Student: The target, a carrier domain-containing protein from Streptomyces filamentosus, has a single histidine, set in a helix among leucines and acidic residues. We start with an antibody Fv.

Target: MTPSPRSATAAPTQEEATALVAGLLARLLELSPQDVDPGIPVSAYGIDSATSTLLAHEIEDACGIAVDLELLLGGPTVAEIAAEVTAGSRPARP

Starting Fv: VH: EVQLLESGGGLVQPGGSLRLSCAASGFTLSDYKMSWVRQAPGKGLELVSDIYDIGGFRATYYSDSVKDRFTISRDDSKNTLYLQMNSLRAEDTAVYYCTVEKLFTLAYWGQGTLVTVSS VL: DIQLTQSPSSLSASVGDRVTITCRASQSLDHQGLIKLHWYQQKPGKAPKLLIYRVSNLQSGVPSRFSGSGSGTDFTLTISSLQPEDFATYYCQHSASGGSTFGGGTKVEIK

Tutor: All structures and binding effects here are computed, not measured. Numbering runs sequentially along each chain. Antibody residues are marked heavy or light; the rest are the target's. Each candidate is compared with the parent sequence, the best so far.

Student: In CDR-L1, light Gln32 hydrogen-bonds to His57 and the Val67 and Leu69 backbones, while light Leu34 rests against Thr53 and His57. What are light Q32M and L34K likely to do to binding?

Tutor: Likely diminish it greatly. No reliable pose emerges, so any explanation is tentative, but methionine cannot reproduce glutamine's side-chain hydrogen bonds.

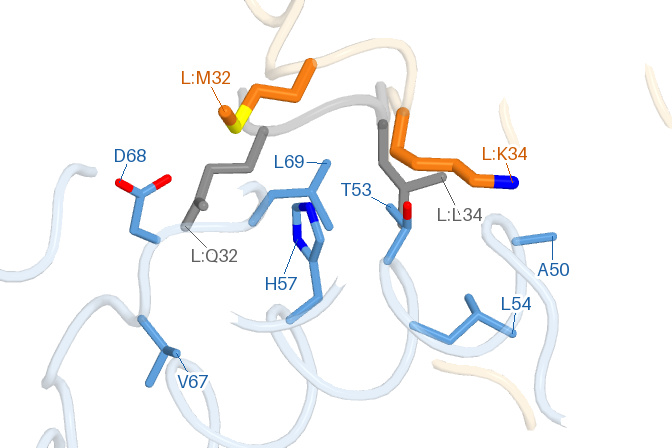
Light Q32M and L34K overlaid on the parent's pose near His57, with old side chains gray, new ones orange and target residues blue. Each close-up shows one of several predicted models, with close polar atoms joined by dashes; the text goes by what most predictions agree on, which may be fewer bonds.

Student: Heavy Phe104, in CDR-H3, lies against Leu54, His57 and Glu58. Is heavy F104Y with light Q32M an upgrade or a downgrade?

Tutor: A predicted downgrade. The tyrosine adds hydrogen bonds to the target's backbone, but the methionine loses those to Val67 and Leu69, which may matter more.

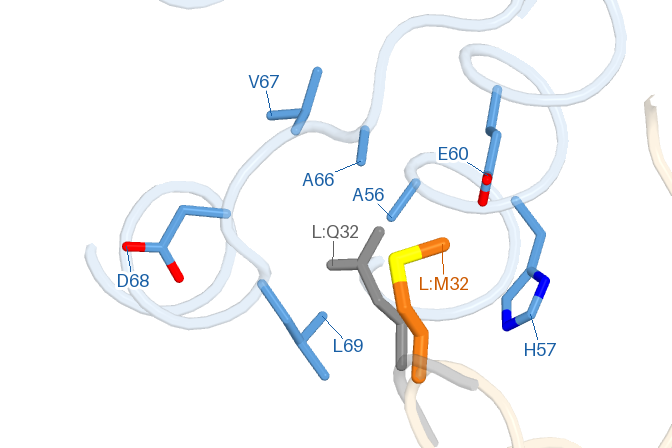
Light Q32M beside His57, Val67 and Leu69.

Student: Heavy F104R replaces that same ring, and light S100E changes a residue without steady contact. Gain, loss, or wash?

Tutor: A predicted loss. The arginine forms a salt bridge with Asp61 but leaves Leu54 and His57, and the glutamate finds no partner. Charge probably cannot substitute for that aromatic packing.

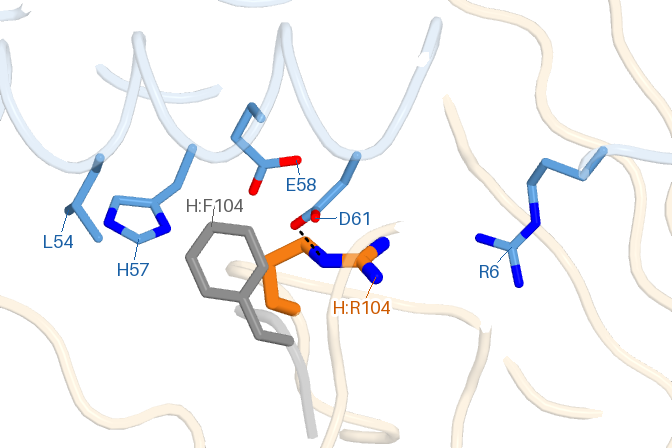
Heavy F104R near Leu54, His57 and Asp61.

Student: Heavy Tyr52 touches Ala62; light His31 contacts His57, Glu60 and Arg93. Are heavy Y52F and light H31G likely to gain or lose affinity?

Tutor: Likely neither. The phenylalanine adds Leu20, perhaps offsetting the contacts that the glycine gives up.

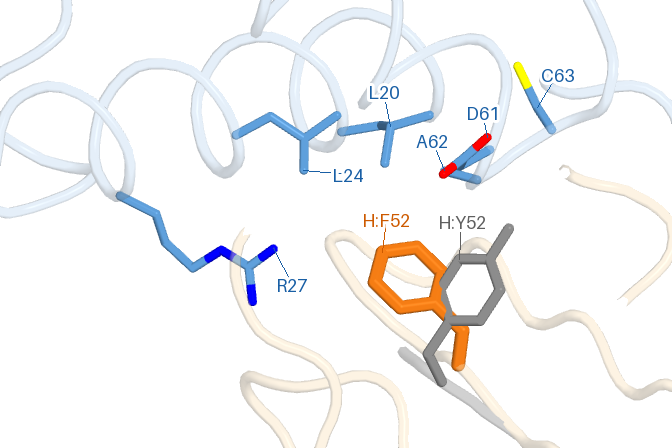
Heavy Y52F near Leu20 and Ala62.

Student: In CDR-L3, light Ala96 touches Pro94 and light Ser97 touches Glu60. Would light A96G and S97R make binding worse or better?

Tutor: Neither, by prediction. The glycine only grazes Asp61, while the arginine hydrogen-bonds to Gly64's backbone, apparently an even trade.

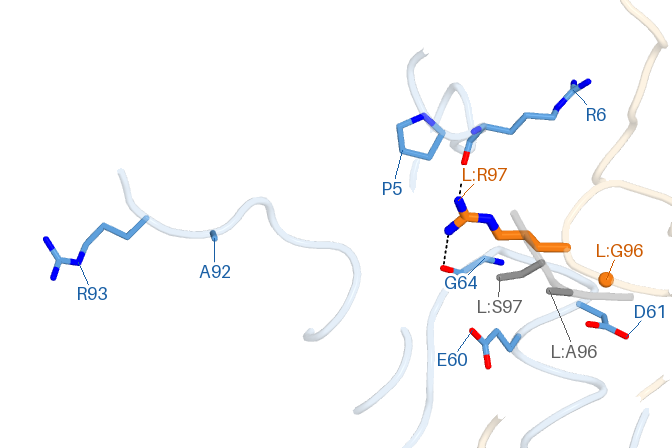
Light A96G and S97R near Glu60, Asp61 and Gly64.

Student: Heavy Lys33 pairs with Asp61, and heavy Ile54 covers Leu20, Gly23 and Leu24. What would heavy K33Y and I54S do alongside light S97R?

Tutor: Likely weaken binding. The pose shifts, and although the tyrosine and arginine make backbone hydrogen bonds with the target, the salt bridge disappears and the serine leaves the leucine patch. Either loss could be responsible.

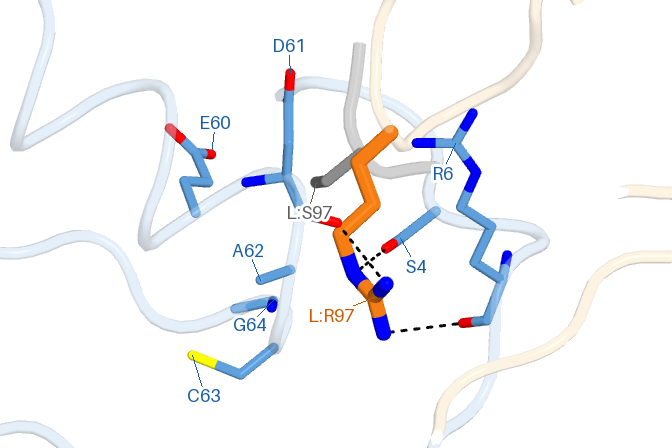
Light S97R near Arg6, Glu60 and Asp61.

Student: Heavy Glu101 sits near the like-charged Asp61, heavy Leu103 brushes Leu28 and Glu58, and light Gly98 brushes Arg6. Are heavy E101D and L103F with light G98H an upgrade?

Tutor: A sideways move in the prediction. Neither heavy replacement holds a contact, and the histidine meets Pro5. These positions seem peripheral.

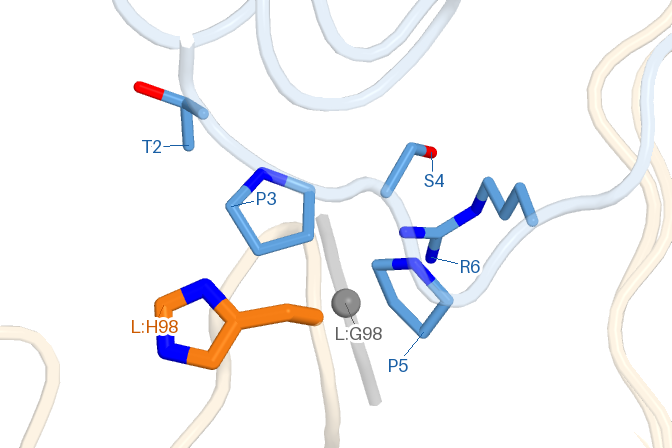
Light G98H near Pro5 and Arg6.

Student: Quick check on heavy I54L, at the leucine patch, with light A96L, at the Pro94 contact: gain, loss, or wash?

Tutor: A computed wash. The pose shifts, but heavy Leu54 covers the same patch, suggesting either hydrophobic shape serves. Light Leu96 makes only glancing contacts.

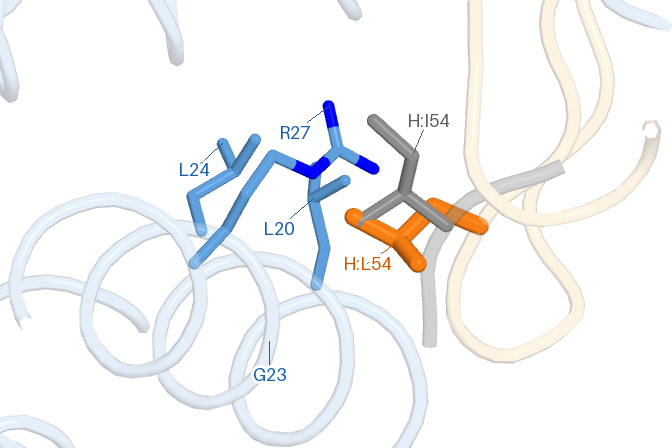
Heavy I54L beside Leu20, Gly23 and Leu24.

Student: Heavy K33R changes the Asp61 partner, and heavy Y52D removes the ring on Ala62. Does affinity rise or fall?

Tutor: It likely rises. In a shifted pose, heavy Asp52 forms a salt bridge with Arg27, while heavy Arg33 hydrogen-bonds to Asp61's backbone. The new charge pair is a plausible cause, though neither replacement is isolated. Both enter the parent sequence.

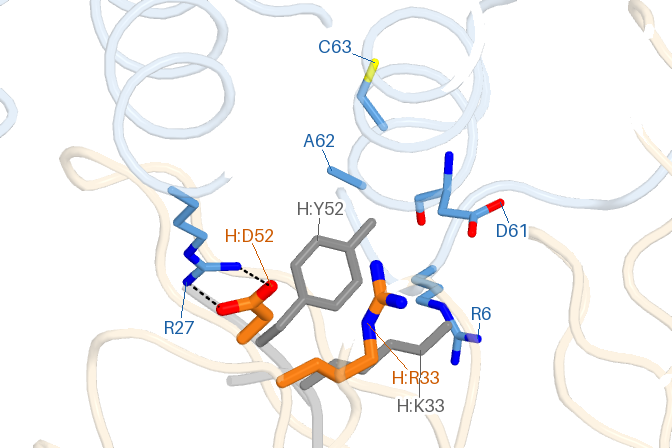
Heavy K33R and Y52D near Arg6, Arg27 and Asp61.

Student: Heavy Phe57 contacts Ala8, Pro12, Leu20 and Cys63. Light His31 bonds to His57 and Glu60, and light Ser97 now meets Glu60 and Asp61. Would heavy F57W with light H31Y and S97G bind worse or better?

Tutor: Better, by prediction. The tryptophan extends to Ala11 and Glu16 and hydrogen-bonds to Ala62's backbone. The tyrosine keeps the histidine's bonds and packs against His57, and the glycine's backbone bonds to Arg6. Larger rings may fill the site more fully. All three carry forward.

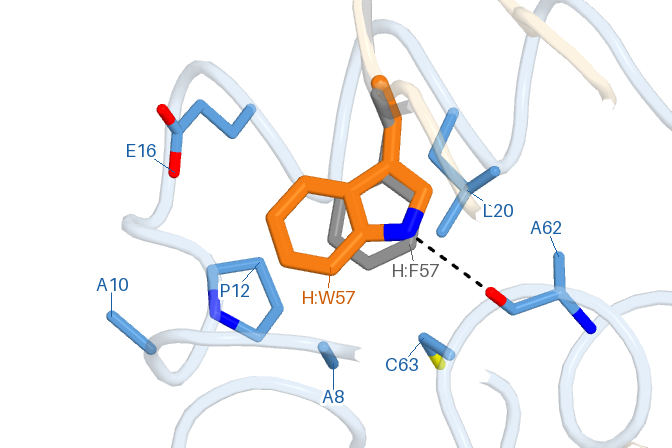
Heavy F57W among Pro12, Leu20, Ala62 and Cys63.

Student: Neither heavy Thr105 nor light Val55 steadily touches the target. What are heavy T105I and light V55A likely to do?

Tutor: Likely diminish binding sharply. Neither makes contact, yet light Tyr31 and Gln32 lose their backbone bonds to His57, and heavy Phe104 leaves Leu54. The original residues may support those loops.

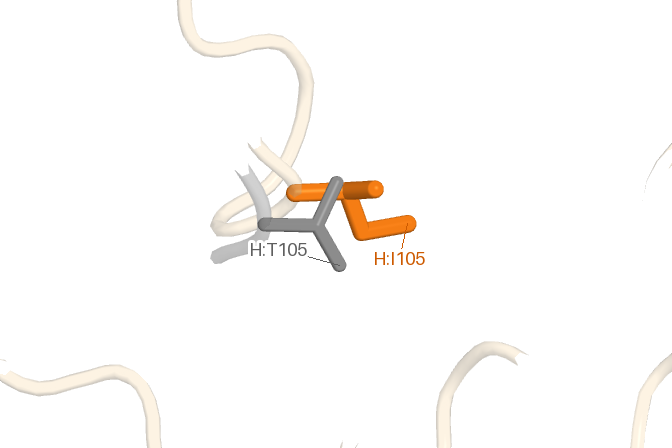
Heavy T105I, with no target residue close enough to draw.

Student: In CDR-H2, heavy Asp53 grazes Arg27 and heavy Arg58 has no steady contact. Are heavy D53V and R58V an upgrade or a downgrade?

Tutor: A predicted upgrade, and both are kept. The backbones of heavy Val53 and Ser30 now bond to Arg27, and heavy Ala59 meets Ala62. Neither valine side chain packs on the target, so the benefit may come through loop shape.

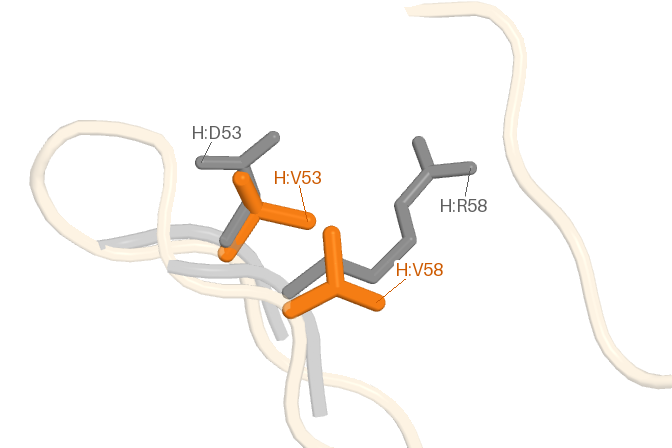
Heavy D53V and R58V, with no target residue close enough to draw.

Student: Heavy V53M changes that Arg27-bonding residue, and light A96L replaces an alanine now grazing Asp61. Gain, loss, or wash?

Tutor: A large predicted loss. The leucine reaches Pro3, but both new Arg27 bonds vanish, as does light Gln32's bond to Val67. Light A96L appeared in a neutral candidate earlier, so I suspect the methionine, though the parent differs.

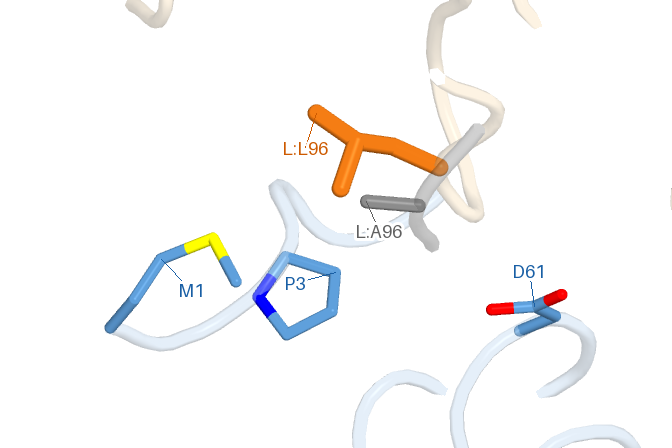
Light A96L near Met1, Pro3 and Asp61.

Student: Heavy Asp50 forms a salt bridge with Arg6, and light Gly97's backbone bonds to Arg6 and Asp61. How does affinity fare with heavy D50S and light G97I?

Tutor: It likely drops steeply. The isoleucine packs against His57, Glu60 and Asp61, but both links to Arg6 go, the pose shifts, and backbone bonds to Arg27 break. Releasing Arg6 may unseat the antibody.

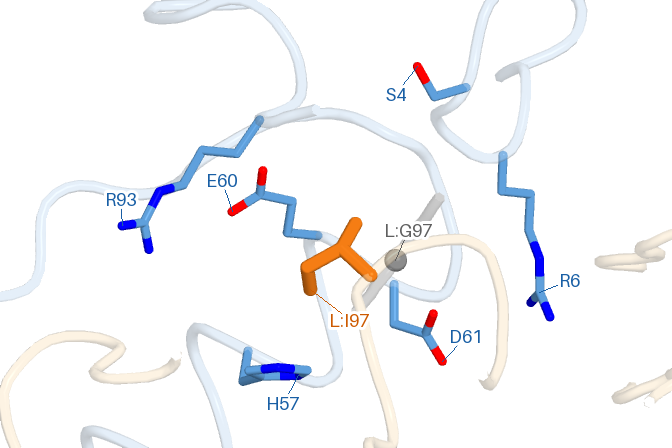
Light G97I near Arg6, His57, Glu60 and Asp61.

Student: Light Lys36 bonds to His57 and pairs with Asp61; light Gly98 brushes Pro5 and Arg6, and light Gly99 has no steady contact. Would light K36S, G98D and G99R be worse or better?

Tutor: Much worse, by prediction. The serine merely grazes His57, the new charges find no firm partners, and backbone bonds to Arg27 are lost. Removing the lysine is a likely cause, though replacing the glycines could also distort their loop.

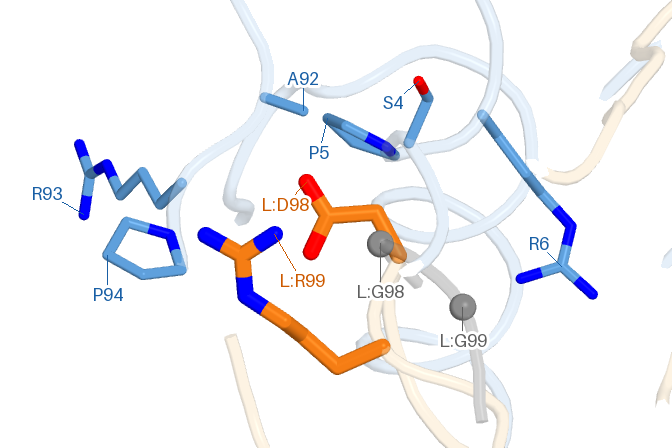
Light G98D and G99R near Ser4, Pro5 and Arg6.

Student: Which design comes out best overall?

Tutor: The one with heavy K33R, Y52D, D53V, F57W and R58V plus light H31Y and S97G. It is predicted to bind far better than the start, with a confidently modelled interface.

Final Fv: VH: EVQLLESGGGLVQPGGSLRLSCAASGFTLSDYRMSWVRQAPGKGLELVSDIDVIGGWVATYYSDSVKDRFTISRDDSKNTLYLQMNSLRAEDTAVYYCTVEKLFTLAYWGQGTLVTVSS VL: DIQLTQSPSSLSASVGDRVTITCRASQSLDYQGLIKLHWYQQKPGKAPKLLIYRVSNLQSGVPSRFSGSGSGTDFTLTISSLQPEDFATYYCQHSAGGGSTFGGGTKVEIK

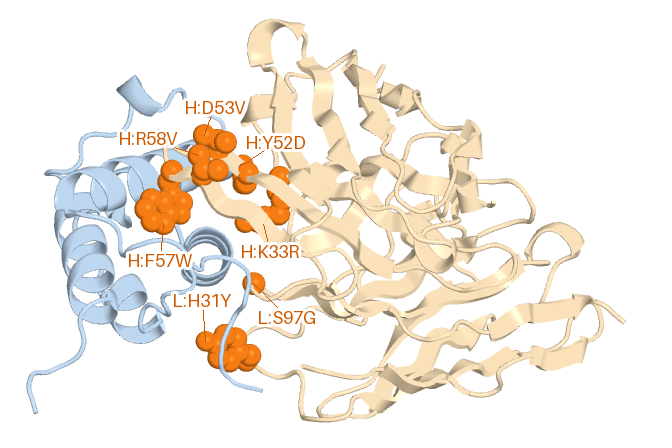
The final complex, with the target pale blue, the antibody pale orange and changed side chains as orange spheres.

Student: What does this target want from a binder?

Tutor: The predictions favor matched charges: aspartates at heavy 50 and 52 for Arg6 and Arg27, and basic residues at heavy 33 and light 36 for Asp61. They favor isoleucine or leucine at heavy 54 and tryptophan at heavy 57 around Leu20. Around His57, they favor phenylalanine at heavy 104, tyrosine at light 31, glutamine at light 32 and leucine at light 34. Valine at heavy 53 and glycine at light 97 accompany useful backbone bonds.

They discourage trading salt bridges or glutamine's hydrogen bonds for extra packing, and assuming that residues without contacts are free to change. Since replacements always come in groups, each single-position preference remains an inference.